# A minibinder for the helical face of a Gordonibacter response regulator

The surface covered by this binder had two neighboring patches. One ran from a loop into a helix and mixed arginines with exposed hydrophobic side chains. The other was more polar and lay along a helix nearer the C-terminus. Both belonged to a Gordonibacter response regulator containing a CheY-like receiver domain and an HTH DNA-binding domain, of which the sequence used may represent a single domain.

Target sequence: MTPAPDAVDARCCALAETCGLTPRECDVLRLLARGRSRLRIGIELGIADDTVKTHVKHLYRKAGVASKQHLLDRLETMPDSLSA

Starting binder sequence: MPEEYRNMTLREFLRRYFALAREDFRDNVRYAASAPSRREARRRLRKYLRNFPRNFRNDVRWPLRDIARRRRAAQ

Modelled complex:
């Protein structure tokens, strides 16, 4: 059995391409998809809280979502394989 | 690591974490309230609340280890 691809990463890539996310917005998306808080995202990416807030705001706007749970629900609709 | 996180005490970390979490909770209540049915509204809210304790635990372990390490180094 070969290891399965990371379904979360595949879904994030699909959403990022569909919505035209910048590389930084995609970085934020991946961390949100793994359940990271905005505070932890700033720590991991080395950016200030206000910068994270701006990226999240733009990410939500581009994805047509209003909350983290809304974003996660939309991610569940994305293909979990790059071959799809 | 950003300098603002290097200087953050445990109290400041928790205060900032929960301040941001309160905003996120409010947004997710609105998302649940916008659902087309009560069943969907409950599903949205239940998913959010079920994930919060796990996400909090995962978020907090790493910064707490780092804060504790820095306190020992400063002694």

The 75-residue minibinder met this surface with an N-terminal loop and two helices. In each step, a script made one swap in the working design, meaning the best design so far. All structures and binding outcomes here were computed, and none was measured.

## Helix 2 and the N-terminal loop

In step 1, the binder received N55L, and predicted binding stayed about the same. On helix 2, N55 had rested against G35 in the target's loop, whereas leucine only grazed target G35, R36 and K68. Binder Y48 picked up target Q69, and binder W62 lost target I43. A hydrophobic side chain seemed to offer little beside this polar loop, and the asparagine stayed.

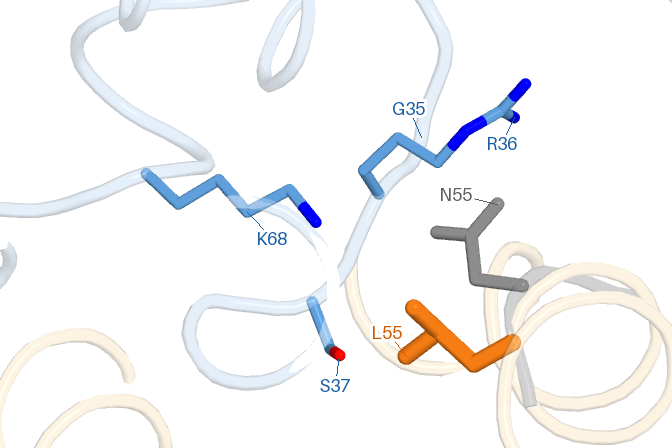
N55L near target G35, R36, S37 and K68, with the old side chain in gray, the new one in orange and target residues in blue. Throughout, dashed lines are the polar contacts of just the one model drawn; the description keeps to bonds found in a majority of the models.

Swapped into the working design, M8A did not appreciably alter predicted binding. Neither side chain at this loop position made a lasting contact with the target, which probably explained the tolerance. Binder Y5 lost its packing with target I43, and binder N58 its backbone hydrogen bond to target R40, at no evident cost. The swap was not kept.

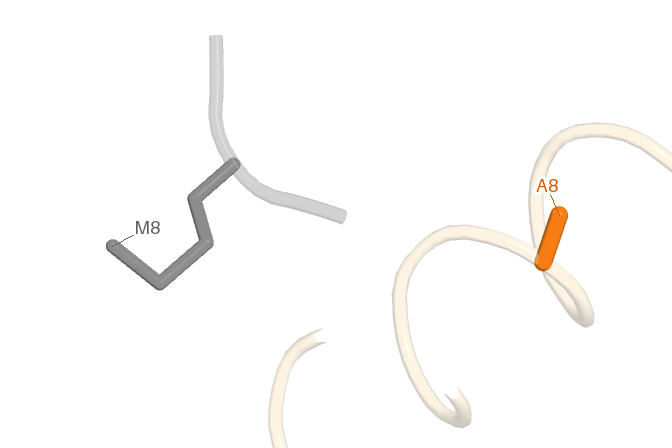
M8A, with the old binder laid onto the new pose and no target residue near enough to draw.

## The middle of the two binder helices

Step 3 checked L20V, and predicted affinity went up. On helix 1, leucine had lain against target R38 and L39, while the smaller valine touched only R38. In the binder's loop, P2 gained packing with target I47, and E4 a hydrogen bond to the backbone of target D49. Less bulk may have let the loop settle closer. L20V entered the working design.

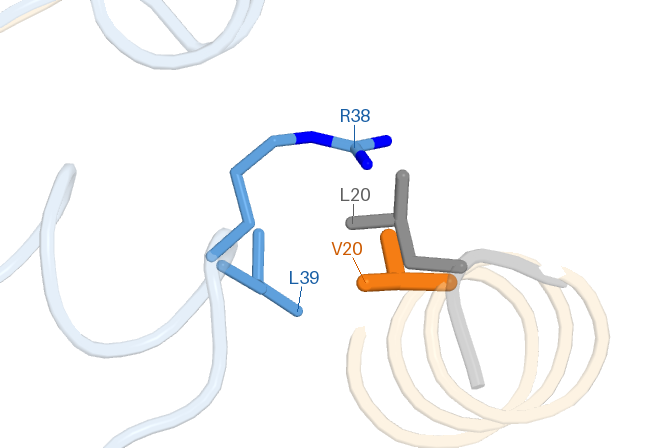
L20V beside target R38 and L39.

Predicted affinity for D59R was severely compromised. On helix 2, D59 had nestled among target R36, S37 and R40, hydrogen bonding to both the side chain and backbone of S37 and, through its own backbone, to R40. With arginine, the binder could not be placed reliably. A long, positive side chain was likely a poor match for a site flanked by arginines, and the swap was dropped.

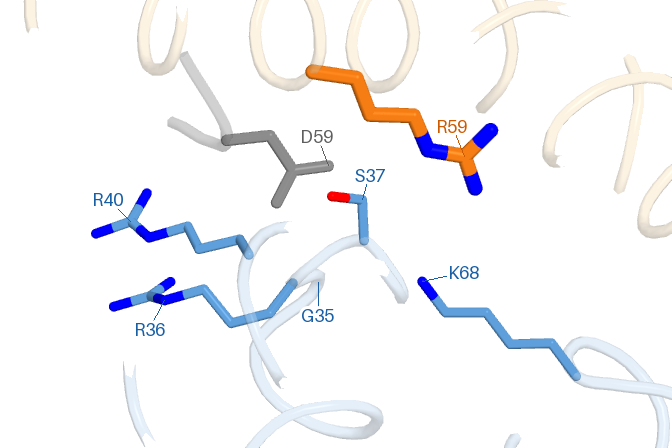
D59R with target G35, R36, S37, R40 and K68.

The Y31F variant was expected to bind far less tightly than the working design. Y31, on helix 1, had lain across target Q69, H70 and D73 and formed a hydrogen bond to D73. Phenylalanine lacked only the hydroxyl, yet no dependable model of the complex emerged. This suggested that the hydrogen bond mattered greatly, and tyrosine was retained.

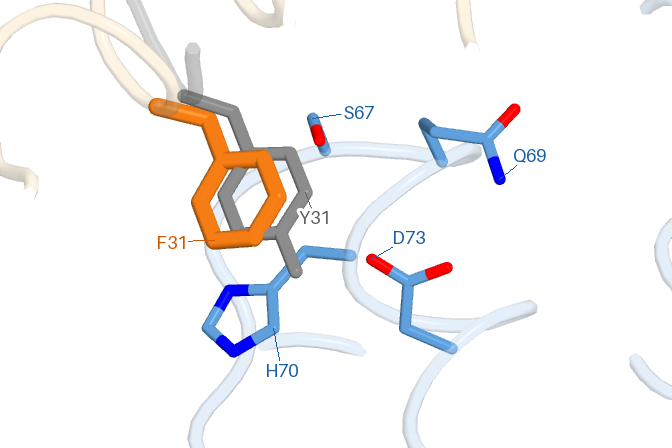
Y31F with target S67, Q69, H70 and D73.

With D59E installed, the design was predicted to be an inferior binder. Glutamate hydrogen bonded to target S37 and formed a salt bridge with target R40, but lacked aspartate's bond to the S37 backbone. Binder Y17 also lost target L39. Since the charge was unchanged, the extra methylene probably carried the carboxylate past its best position. Aspartate stayed.

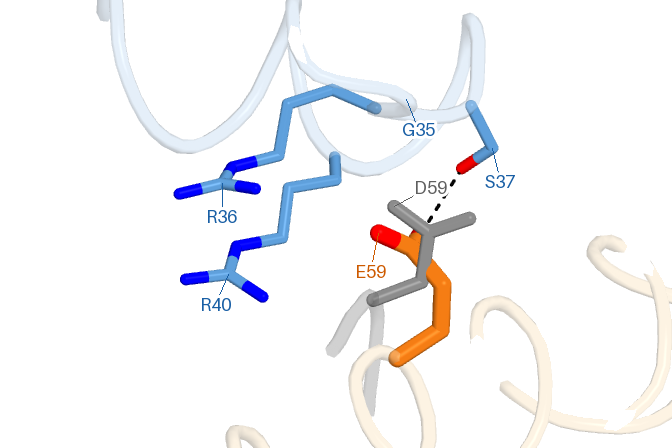
D59E beside target G35, R36, S37 and R40.

## Along helix 1

Step 7 introduced N28Q, with essentially no change in modelled binding. Binder N28 had hydrogen bonded to target S67 and the backbone of target Q69. The longer glutamine rested against Q69 instead, and binder Y5 gained target I47. The new packing may have offset the lost bonds, but the swap was not carried forward.

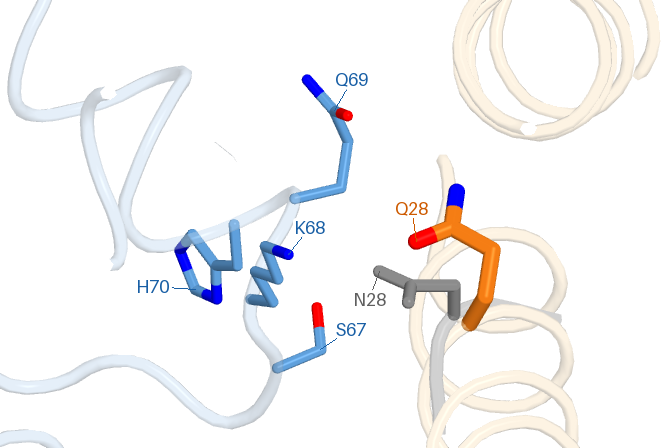
N28Q with target S67, K68, Q69 and H70.

Placed in the working design, F13Y left predicted binding about where it was. Either ring covered the target's hydrophobic L39 and I43, so the hydroxyl appeared to add little. Binder Y5 and W62 gained target I47 and E44, respectively, while binder Y17 lost target L39 and binder D59 lost a hydrogen bond to target S37. Phenylalanine remained.

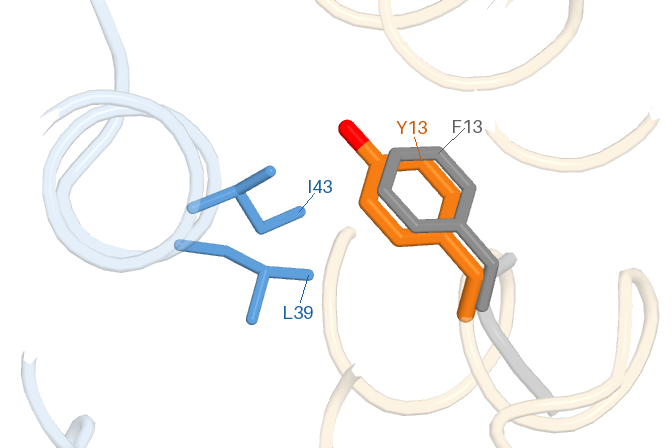
F13Y beside target L39 and I43.

Step 9 checked Y31K, and predicted affinity fell sharply. Lysine held none of tyrosine's contacts with target Q69, H70 and D73, and the binder adopted a different pose. Although lysine could in principle have paired with D73, a flexible charged chain was apparently no substitute for a hydroxyl on a rigid ring. The swap was discarded.

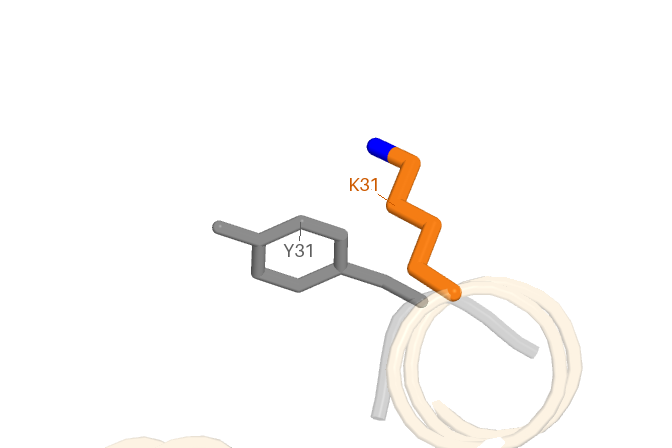
Y31K, with the old binder overlaid on the new pose and no target residue close enough to show.

Computed affinity for Y31N was heavily compromised. The contacts with target Q69, H70 and D73 gave way to a complex with no trustworthy arrangement. Asparagine could donate a hydrogen bond, but presumably lacked the reach and broad surface of tyrosine, which stayed in place.

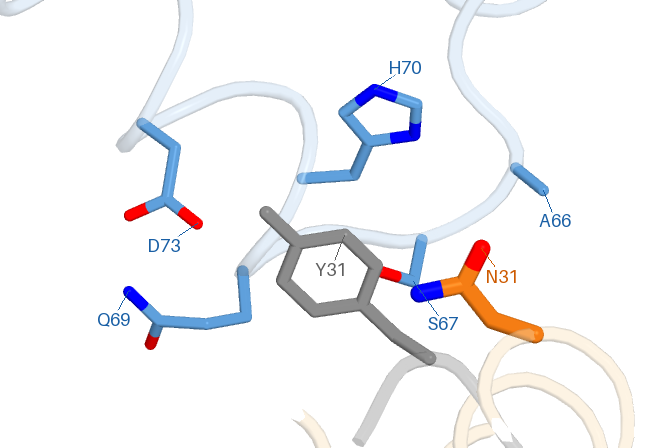
Y31N with target A66, S67, Q69, H70 and D73.

The D24S variant was expected to bind about as well as the working design. Binder D24 had only brushed target K68, so there was probably little to lose when serine made no stable contact. A salt bridge from binder R43 to target D73 also disappeared, as did the backbone bond from binder N58 to target R40. Serine was not adopted.

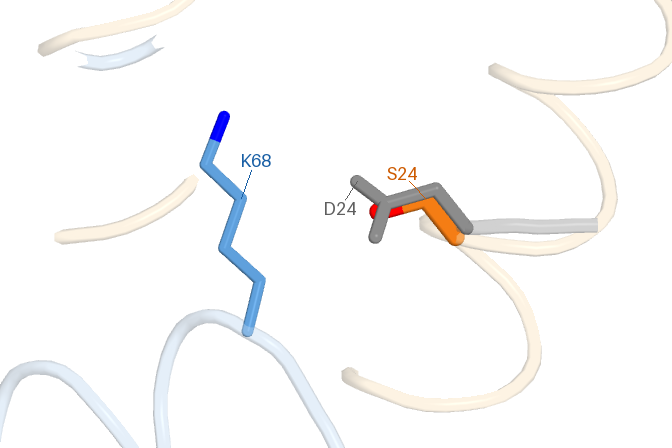
D24S near target K68.

Carrying Y17K, the design was modelled as a weaker binder. Tyrosine had packed against target S37 and L39, which lysine scarcely reached. New contacts from binder N28 to target Q69 and from binder W62 to target E44 did not compensate. Losing the ring and adding positive charge near the target's arginines may both have hurt, and Y17 was kept.

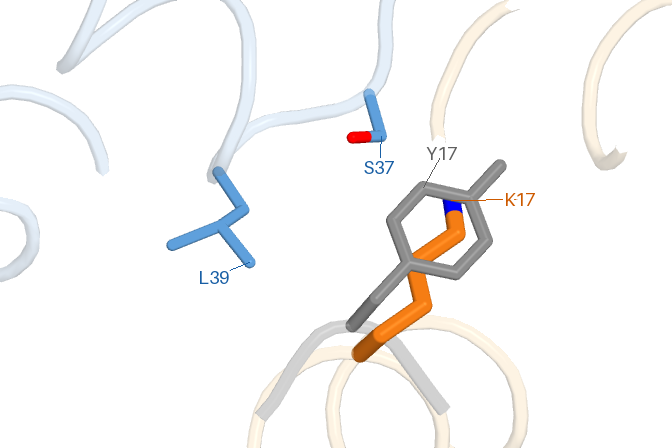
Y17K beside target S37 and L39.

In step 13, the binder received D24E, and predicted binding improved. Where aspartate had hardly reached target K68, glutamate formed a salt bridge, plausibly thanks to its extra methylene. The gain came even though binder Y17 lost target L39, and binder D59 lost its packing and side-chain hydrogen bond with target S37. D24E joined L20V in the working design.

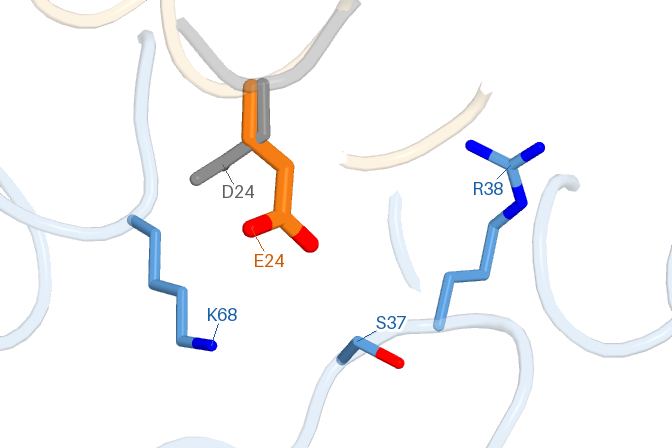
D24E with target S37, R38 and K68.

Introduced into that design, E23N impaired predicted binding. Binder E23 had formed a salt bridge with target R38, while the shorter, neutral asparagine found no steady partner. Binder E4 gained target A48, and binder E40 no longer sat near the like charge of target D73, but the missing bridge seemed to outweigh both. E23 was retained.

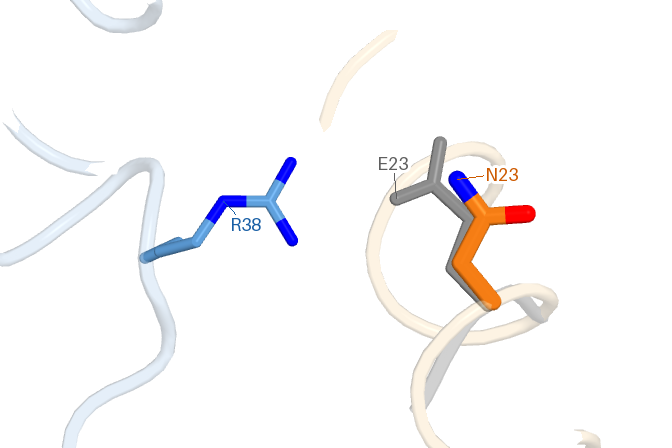
E23N near target R38.

## Along helix 2

Step 15 checked P63A, and predicted affinity rose. Proline had touched target R40 and I43, whereas alanine made no persistent contact. Salt bridges appeared from binder E23 to target K53 and from binder D59 to target R40. Meanwhile, binder N58 and D59 lost their backbone bonds to R40, and D59 its packing with target R36. Because proline disrupts helical hydrogen bonding, alanine may have helped indirectly by letting helix 2 relax. P63A was carried forward.

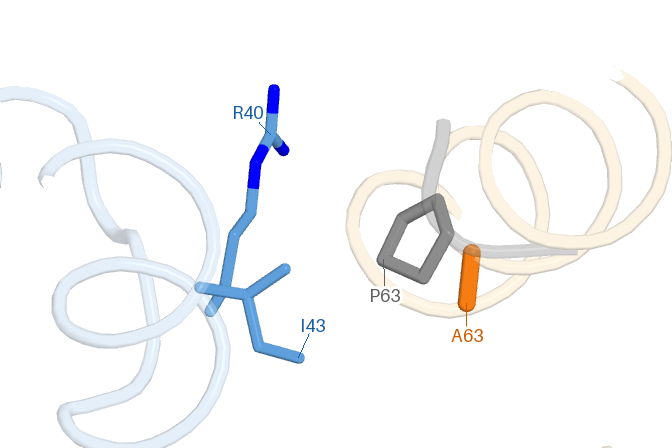
P63A beside target R40 and I43.

Modelled affinity for D59W was greatly reduced. Aspartate had bonded to the backbone of target S37 and paired with target R40, but tryptophan merely skimmed target S37, L39 and R40. Binder Y5 and K47 gained contacts, while binder Y48 lost target Q69 and binder W62 lost target E44. The bulky ring apparently could not replace the carboxylate's polar interactions, and it was rejected.

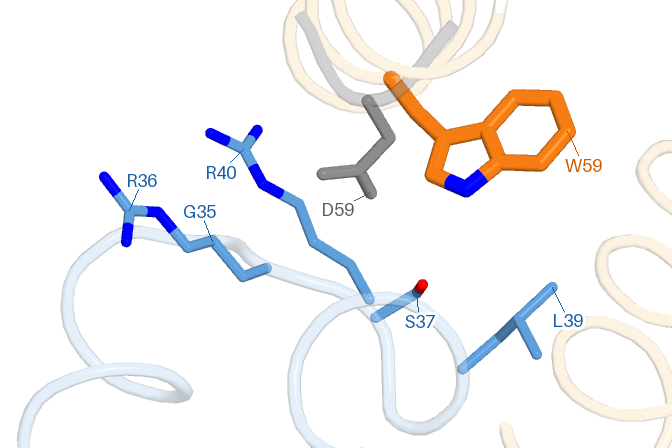
D59W with target G35, R36, S37, L39 and R40.

The N55D variant was expected to bind about as tightly as the working design. Aspartate sat against target G35 just as the similarly shaped asparagine had, and its charge found no salt-bridge partner. The working design kept N55.

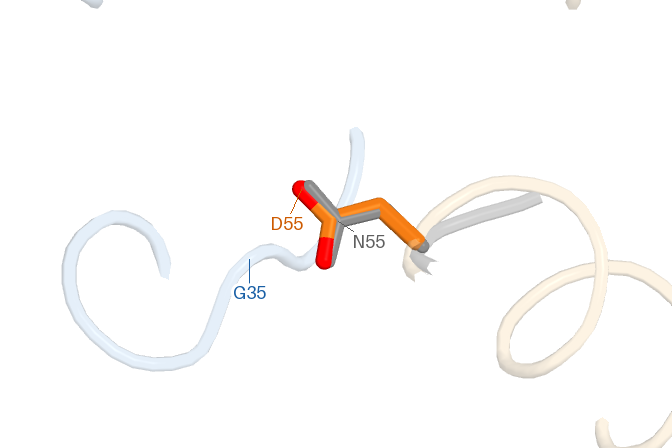
N55D beside target G35.

With D59L in place, the design was predicted to be a far poorer binder. Leucine leaned on target R40 but could make neither the salt bridge to it nor the hydrogen bond to the backbone of target S37. Since leucine branches much as aspartate does, the loss pointed to polar chemistry more than shape. The swap was dropped.

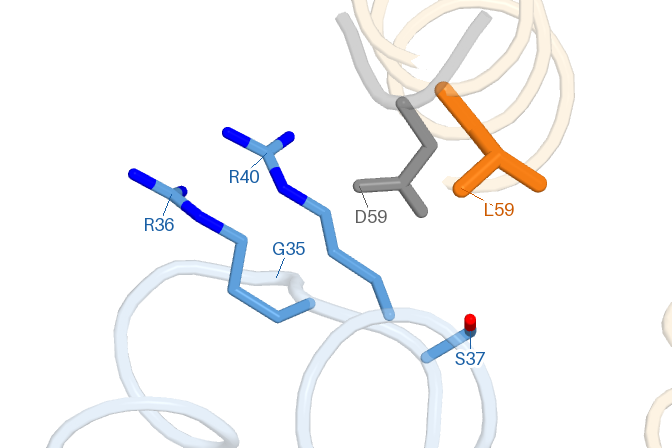
D59L with target G35, R36, S37 and R40.

Step 19 introduced K47R, and computed binding was essentially unchanged. Binder K47 had formed salt bridges with target D73 and E76, while arginine paired with D73 alone. A positive charge near D73 may have been sufficient. Lysine stayed.

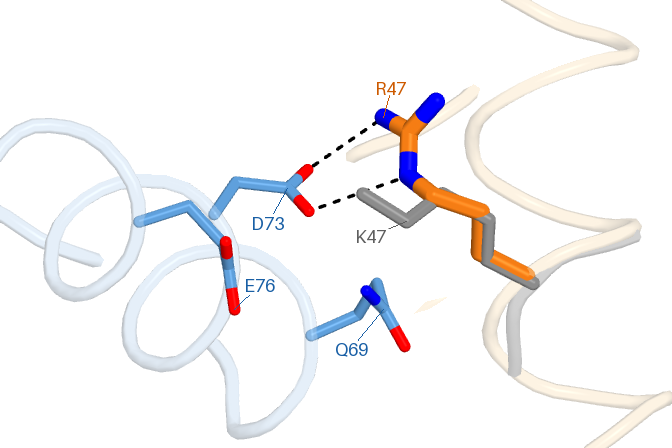
K47R near target Q69, D73 and E76.

## The whole interface

The best design overall carried L20V/D24E/P63A. It was predicted to bind far better than the starting binder, and its interface was modelled with confidence.

Final binder sequence: MPEEYRNMTLREFLRRYFAVAREEFRDNVRYAASAPSRREARRRLRKYLRNFPRNFRNDVRWALRDIARRRRAAQ

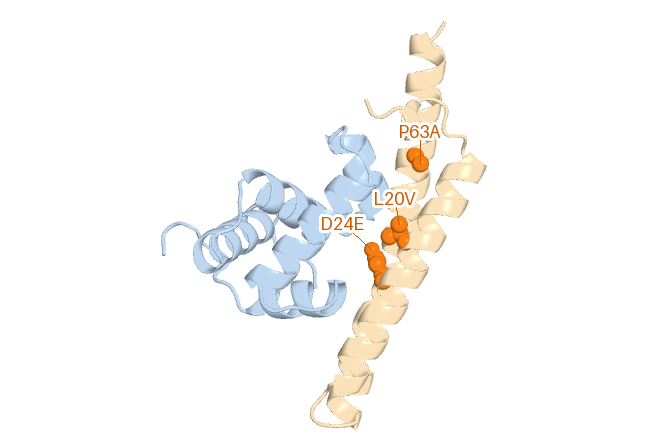
The final complex, with the target in pale blue, the binder in pale orange and side chains that differ from the start as orange spheres.

The predictions favored two precise polar anchors on the binder. One was D59, a short acid meeting the backbone of target S37 and the charge of target R40. The other was Y31, with its ring over target Q69 and H70 and its hydroxyl at target D73.

Around these anchors, they favored aromatic rings at binder positions 13 and 17, facing target S37, L39 and I43, along with a compact valine at 20 and alanine over proline at 63. Glutamates at binder positions 23 and 24 suited the target's basic R38, K53 and K68, although the bridge to K68 was not among the final model's steady contacts. Binder positions 8, 28, 47 and 55 tolerated the swaps tried without gaining from them.

The changes to avoid, by these predictions, were chiefly a basic or hydrophobic side chain at binder position 59 and any loss of the ring or hydroxyl at 31. Lengthening the acid at 59, putting lysine at 17 and replacing the acid at 23 with asparagine carried smaller but clear predicted costs.